A nanobody against a YCII-related protein

A methionine sat midway along a helix of the target, a YCII-related domain-containing protein from Actinomycetes. Glutamates lay toward either end of that helix, and a proline-rich loop and several strands completed the site.

Target sequence: MKTYLISLFSPDGPVPPEAELARIMADLEVVNADIRAAGGWVFAGGLAEQASATVVRAGADPLMTDGPFVESREHLGGLSIVQSDDYDVVLDWATRIAKATGLPIEVRPFQDQGRPGQAPTTQ

Starting nanobody: QLQLVESGGGLVQAGGSLRLSCTASGSAYLMGWFRQGPGKEREFVAYINVDKGSTYYADSVKGRFTISRDNAKNTLYLQMNSLKSEDTAVYYCAALPSPRQYFTGVWGKGTRVTVSS

Folding the sequences together gives this model.
């Protein structure tokens, strides 16, 4: 069973109309309920506006700066962490999230838990 | 951590009226009602913008249902008139804490409404 990060990217600019937000919320709840029913739910959360971010760079002066790490027209707005044995199921969930929101969705697996004691291949 | 508690569900005859309440532990950007009928997907009923007071209704309930909010009591209401058997469902109070926090809308546990003929 593998763990995946599903990231939602929001553009800068105005929020969707309120009727559209209500529809999005209902459509996403259907997807989220299916993820929970499949036993795949780990976490989900929306992020505050990127202007509330702080960047810390060791060795820099100043050490801390306001604003997002990368200036972009699209920025991370929310995320979900899910688990599944089947990557195609995760892609289906992400596709439904993309259709519900109209926003770009990135699916990225977490790194494998290490495999301690794996023998090096001979060369 | 925003919590929502619904009440006011029950059994009512077709043509009758019922008022649902939802008490919130905090504030939100949008609050609304959704419902899930037997064997159906959860569907939108109505919402209200907490600050502006603007409202929006699903076509199936327009003219029969009225959403309102008492800011002082932090309580959302759904007045349901001219009830039909098709309105039989579990009704859920829902909130969107901020305009861009799509993934994790807050939901109540629901209150059952049964409309008998």
């Amino acid at each position: 069973m593998k763990t995946y990060l599903i990231s939602l990217f929001s553009p800068d600019g105005p929020v969707p109309p309120e009727a559209e937000l209500a529809r999005i919320m209902a459509d996403l709840e259907v997807v989220n309920a299916d993820i929970r029913a499949a036993g795949g739910w780990v976490f989900a959360g929306g992020l505050a506006e990127q202007a509330s971010a702080t960047v810390v760079r060791a060795g820099a002066d100043p050490l801390m700066t306001d604003g997002p790490f990368v200036e972009s027209r699209e920025h991370l707005g929310g995320l979900s962490i899910v688990q599944s044995d089947d990557y195609d199921v995760v892609l289906d969930w992400a596709t439904r999230i993309a259709k519900a929101t109209g926003l770009p969705i990135e699916v990225r697996p977490f790194q494998d838990q290490g495999r301690p004691g794996q023998a090096p291949t001979t060369q | 951590q925003l919590q929502l508690v619904e009440s006011g569900g029950g059994l009512v005859q077709a043509g009758g009226s019922l008022r649902l309440s939802c008490t919130a532990s905090g504030s939100a950007y949008l609050m609304g009602w959704f419902r899930q009928g037997p064997g159906k997907e959860r569907e939108f009923v109505a919402y209200i913008n907490v600050d502006k007071g603007s409202t929006y209704y699903a076509d199936s309930v327009k003219g029969r249902f009225t959403i309102s909010r008492d800011n002082a009591k932090n309580t959302l209401y759904l007045q349901m008139n001219s009830l039909k058997s098709e309105d039989t469902a579990v009704y859920y109070c829902a909130a969107l804490p901020s305009p861009r926090q799509y993934f994790t809308g807050v939901w109540g546990k629901g209150t059952r409404v049964t409309v008998s003929s």

All structures and effects on binding were computed, not measured. Numbering runs sequentially along each chain, with no antibody scheme.

At the start, binder Leu96 lay against that methionine, target Met25, and binder Asn49 hydrogen-bonded to target Glu18. The binder's Arg100 met the loop, Tyr102 the loop and helix, and Phe103 the strands.

The first mutant, Leu96Ile with Pro99Glu, was predicted to bind better than the starting nanobody and became the working design. Both positions kept their target partners: Leu21 and Met25 for Ile96, Val15 for Glu99. The benefit may have been indirect, since binder Tyr56 gained a hydrogen bond to target Glu18, and binder Arg100 to the backbone of target Asp12.

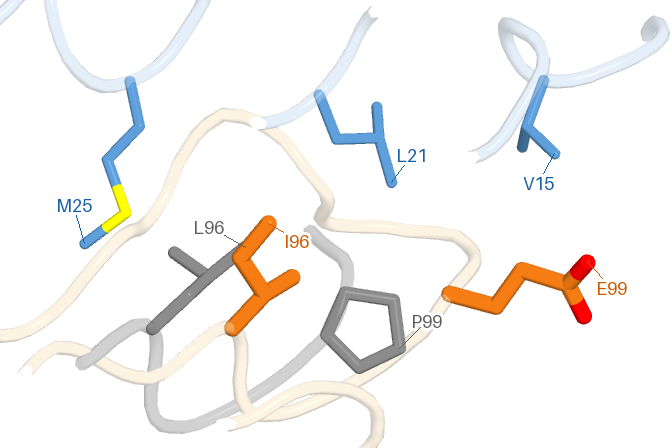
Leu96Ile and Pro99Glu beside target Val15, Leu21 and Met25, with old side chains gray, new ones orange and target residues blue. The close-ups each come from a single predicted structure, whose polar contacts are dashed; the text counts only contacts that most of the models share.

As a result of Tyr56Glu and Arg100Thr, predicted affinity fell, and the mutant was set aside. Binder Glu56 lost the tyrosine's hold on target Glu18, plausibly through charge repulsion. The short Thr100 bonded to target Glu49 but gave up arginine's hydrogen bonds to the backbone of target Asp12 and Gly13.

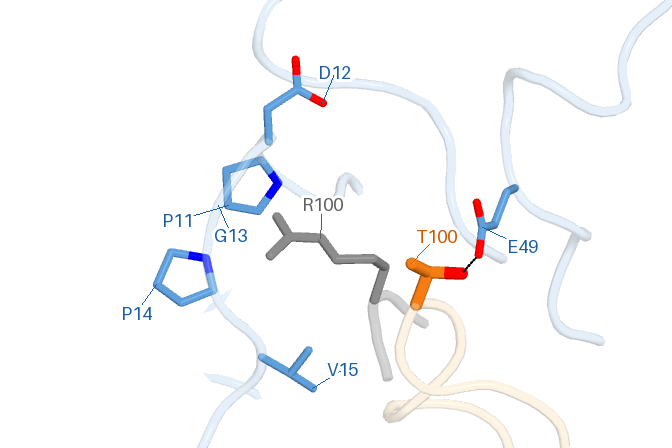
Arg100Thr with the target's Pro11 to Val15 loop and Glu49.

With Asn49Pro and Ala94Val, modelled binding deteriorated sharply against the working design. No reliable pose emerged, so the cause is uncertain. Proline cannot donate the hydrogen bond that Asn49 gave target Glu18, and it may have distorted the binder's strand.

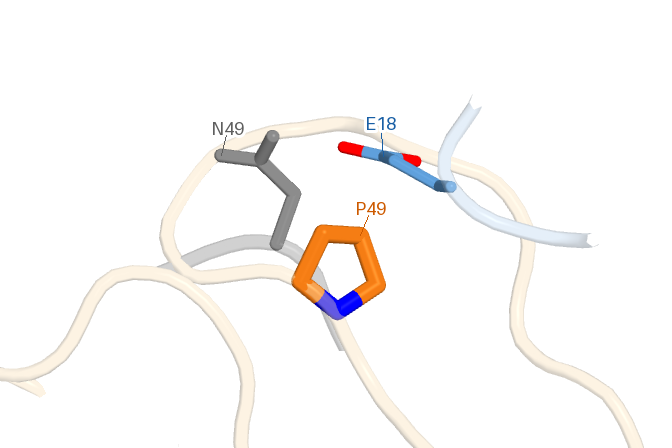
Asn49Pro beside target Glu18.

Once Ala95Trp and Gln101Tyr were made, the binder was expected to grip more loosely than the working design. Trp95, like alanine, only grazed target Met25. Tyr101 lay against target Ile24, Met25 and Leu28 in a shifted pose, where binder Arg100 lost its bond to target Asp12 and binder Tyr102 left target Val15 and Pro16. The new helix contacts apparently did not repay those lost at the loop.

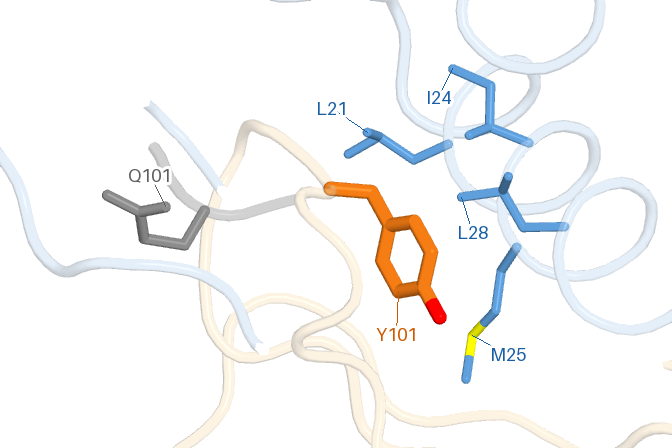
Gln101Tyr near target Ile24, Met25 and Leu28, with the old binder laid onto the new pose.

The mutant carrying Tyr29Phe and Arg100Glu was a poorer predicted binder than the working design. Lacking a hydroxyl, Phe29 could not hydrogen-bond to target Glu18. Glu100 lost the bonds to the loop backbone and brought a negative charge near target Glu49, probably an added cost.

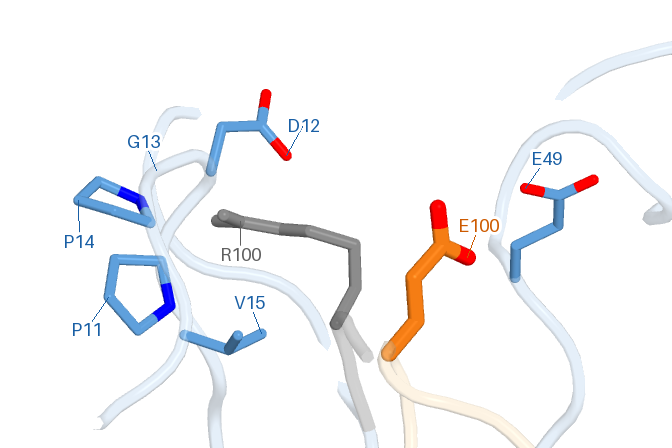
Arg100Glu with target Asp12, Gly13, Val15 and Glu49.

Tyr29Gln and Asn49His caused a large loss of computed affinity. Both original side chains had hydrogen-bonded to target Glu18. Their replacements can also donate hydrogen bonds, so reach and geometry may have mattered, but there was no dependable pose to confirm this.

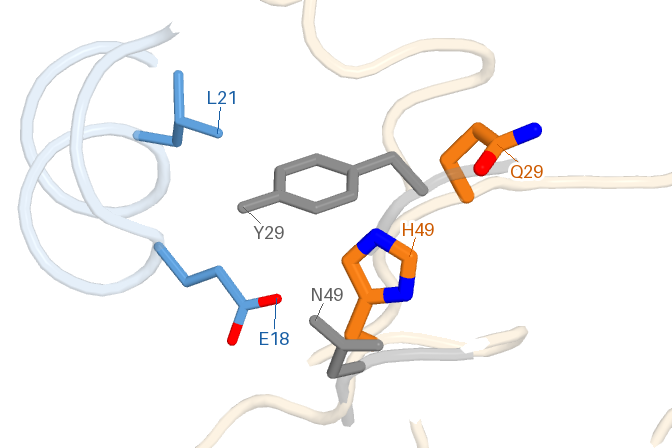
Tyr29Gln and Asn49His near target Glu18 and Leu21.

With Tyr102Val and Phe103Asp, predicted binding fell far below that of the working design, and the binder could not be placed with confidence. Tyr102 had covered target Val15, Pro16, Leu21 and Ile24, while Phe103 had lain against target Leu8 and Leu103. Valine would fill less of this nonpolar surface, and aspartate would be costly to bury there.

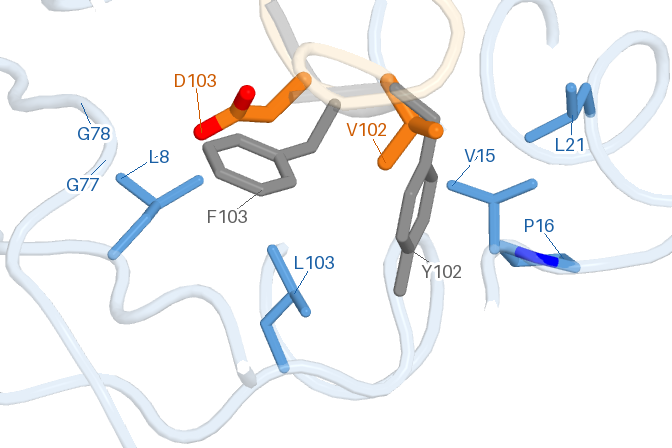
Tyr102Val and Phe103Asp among target Leu8, Val15, Pro16, Leu21 and Leu103.

Once Tyr102Phe and Gly105Val were introduced, the modelled grip tightened, and this mutant became the working design. Phe102 kept the ring's nonpolar contacts and rested against target Thr101 in place of hydrogen-bonding to its backbone. Val105 supplied a side chain against target Met25, which glycine had hardly reached. Either substitution could have improved nonpolar burial.

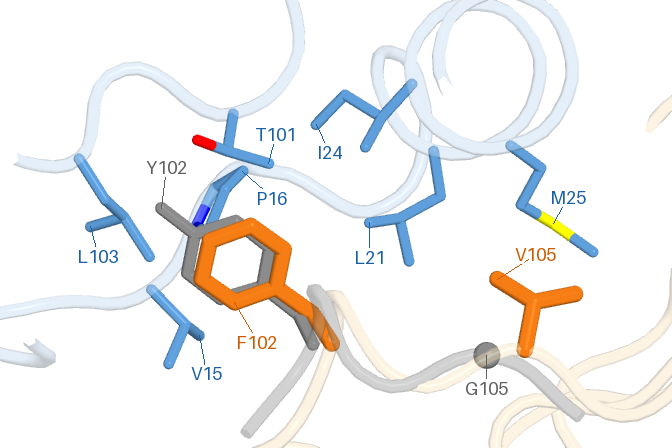
Tyr102Phe and Gly105Val with target Pro16, Leu21, Ile24, Met25 and Thr101.

The mutant combining Ala94Leu, Phe103Trp and Thr104Tyr was a better predicted binder than the working design and replaced it. Leu94 made fuller contact with target Met25. Trp103 retained target Leu8, Gly77 and Leu103 and added Ser10, while Tyr104 settled on target Gly46, whose lack of a side chain leaves room for a ring. Binder Tyr47 also gained contact with target Met25 and a bond to the backbone of target Ala22. Together, the larger side chains seemed to fill the interface better.

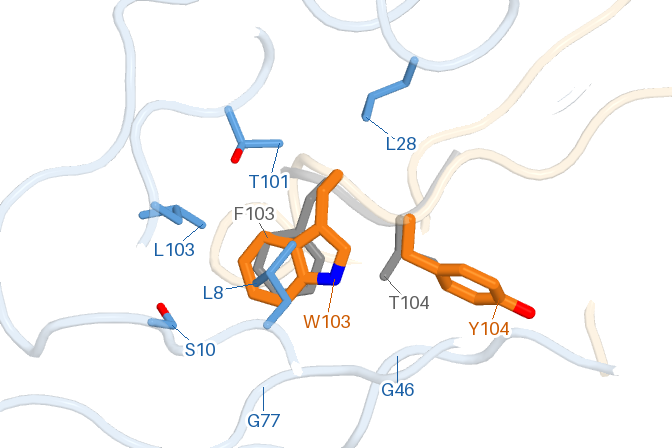
Phe103Trp and Thr104Tyr with target Leu8, Ser10, Gly46, Gly77 and Leu103.

As a result of Arg100Pro and Trp103His, much of the predicted affinity was lost. No trustworthy pose showed why. Proline cannot supply arginine's hydrogen bonds to the target loop, and histidine offers target Leu8 and Leu103 a smaller, more polar ring.

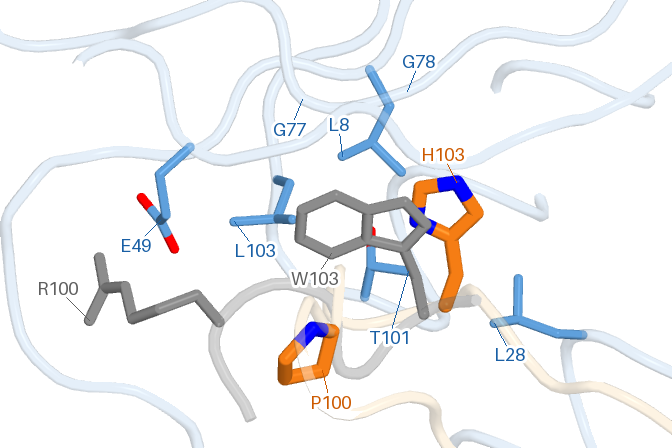
Arg100Pro and Trp103His near target Leu8, Glu49 and Leu103, with the mutant laid onto the earlier design's pose.

With Tyr47Trp, Asn49Lys and Glu99Ile, computed binding deteriorated greatly. Lys49 formed a salt bridge with target Glu18, and Ile99 removed a like charge near it, both seemingly favorable. However, Tyr47 had bonded to the backbone of target Glu18 and Ala22 and lain along the helix as far as Met25, whereas Trp47 touched only Glu18. Binder Tyr56 also lost its bond to that glutamate. These losses probably outweighed the new charge pair.

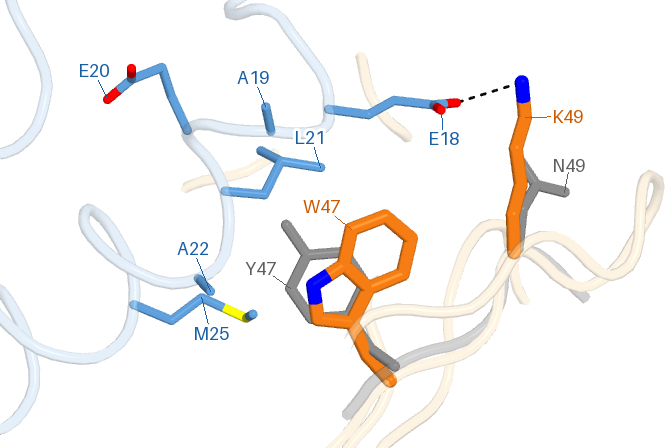
Tyr47Trp and Asn49Lys beside target Glu18, Leu21, Ala22 and Met25.

Once Arg100Asn and Val105Tyr were made, the predicted grip was looser than the working design's. Asn100, like threonine earlier, bonded to target Glu49 and let go of the loop. Tyr105 left target Met25 for Leu28, Glu29 and Asn32, where new hydrogen bonds apparently did not compensate.

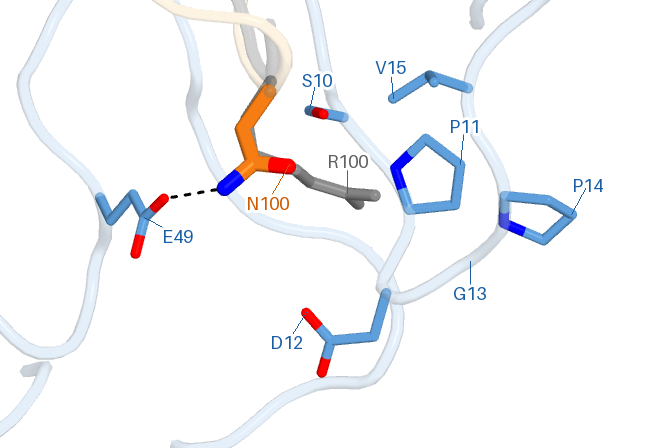
Arg100Asn with target Pro11, Asp12, Gly13 and Glu49.

The Phe102Asp and Trp103Ser mutant was predicted to be a far worse binder than the working design, and its placement was unresolved. Exchanging both rings for small polar groups presumably left target Leu8, Leu21, Ile24 and Leu103 without suitable partners.

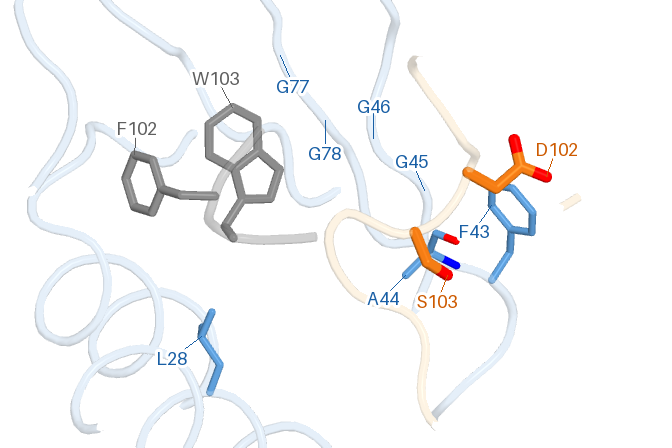
Phe102Asp and Trp103Ser near target Leu28, Gly45, Gly46 and Gly77, with the mutant laid onto the earlier design's pose.

Trp103Leu and Tyr104Asn brought a steep drop in modelled affinity. Leu103 of the binder still met target Leu8 and Leu103 but no longer Ser10 or Gly77, and Asn104 stayed against target Gly46. Binder Tyr29 also lost contacts with the helix. Broad rings may cover these strands in a way that smaller side chains, even a hydrophobic one, cannot.

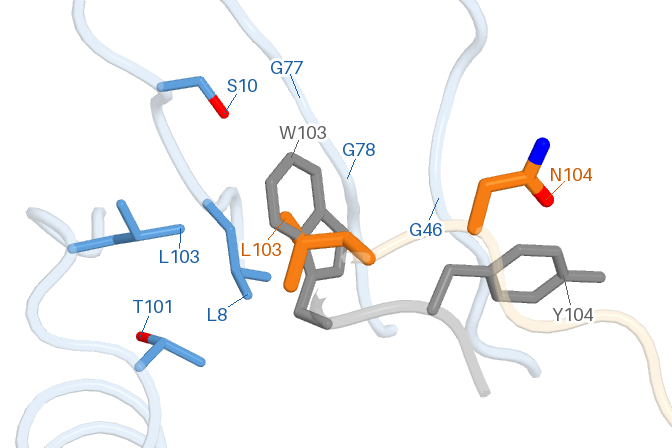
Trp103Leu and Tyr104Asn with target Leu8, Ser10, Gly46, Gly77 and Leu103.

With Tyr47Phe and Phe102Tyr, predicted binding weakened relative to the working design. Phe47 stayed against target Leu21, Ala22 and Met25 but lost the hydrogen bonds to the helix backbone. Tyr102 regained its bond to the backbone of target Thr101 and lost target Leu103. Either the removed hydroxyl or the added one could have been responsible.

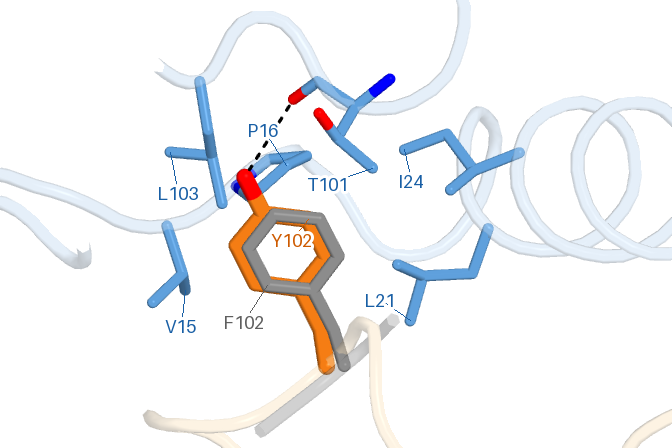
Phe102Tyr among target Val15, Pro16, Leu21, Ile24, Thr101 and Leu103.

Once Tyr47Ile and Arg100Ser were in place, the binder was expected to hold less tightly than the working design. Ile47 touched only target Glu18, and Ser100 merely brushed target Ser10 and Glu49. Hydrogen bonds to the backbone of both helix and loop disappeared, a likely source of the decline.

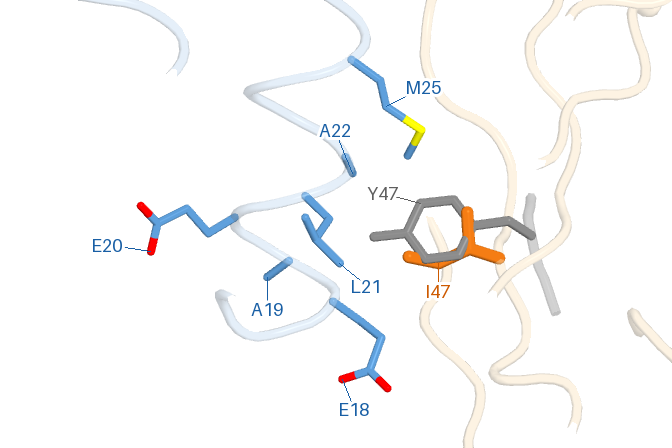
Tyr47Ile beside target Glu18, Leu21, Ala22 and Met25.

The mutant with Tyr29His and Gln101Val was computed to bind far worse than the working design and gave no convincing pose. Tyr29 had hydrogen-bonded to target Glu18, and Gln101 to the backbone of target Leu47. Histidine is shorter than tyrosine and valine has no polar side chain, so both bonds may have been lost.

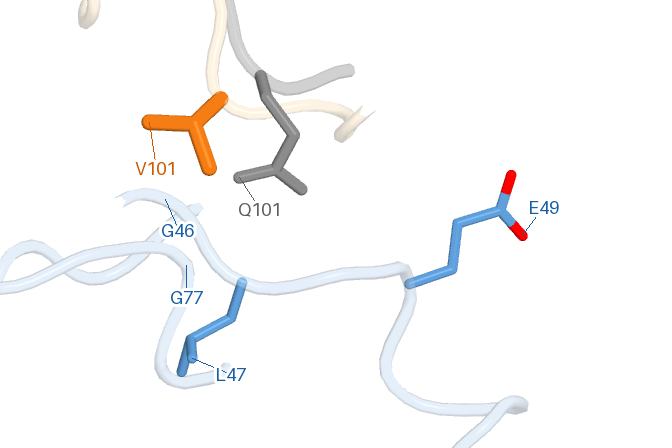
Gln101Val near target Gly46, Leu47, Glu49 and Gly77.

The best design overall carried Ala94Leu, Leu96Ile, Pro99Glu, Tyr102Phe, Phe103Trp, Thr104Tyr and Gly105Val. It was predicted to bind far better than the starting nanobody, with moderate confidence in the modelled interface.

Final nanobody: QLQLVESGGGLVQAGGSLRLSCTASGSAYLMGWFRQGPGKEREFVAYINVDKGSTYYADSVKGRFTISRDNAKNTLYLQMNSLKSEDTAVYYCLAIPSERQFWYVVWGKGTRVTVSS

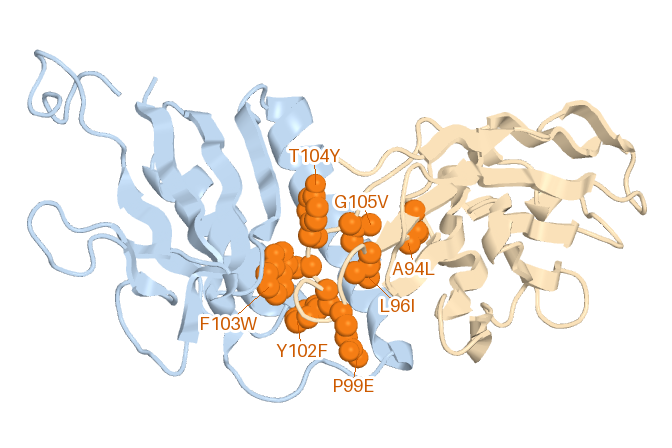
The whole final complex, with the target pale blue, the binder pale orange and side chains that differ from the start as orange spheres.

Because substitutions always came in groups, the preferences of single positions remain inferences. The predictions favored an aromatic core in the binder: Phe102 between the target's loop and helix, Trp103 against target Leu8 and Leu103, and Tyr104 over target Gly46. Around target Met25 they favored aliphatic side chains, namely binder Leu94, Ile96 and Val105. They also favored keeping the binder's hydrogen-bonding residues: Arg100 for the loop backbone, Tyr47 for the helix backbone, Gln101 for the backbone of target Leu47, and Tyr29, Asn49 and Tyr56 for target Glu18. On this evidence, a binder should avoid small or polar residues at 102 and 103, acids at 56 and 100, and the trading of bonds to the target backbone for new side-chain contacts.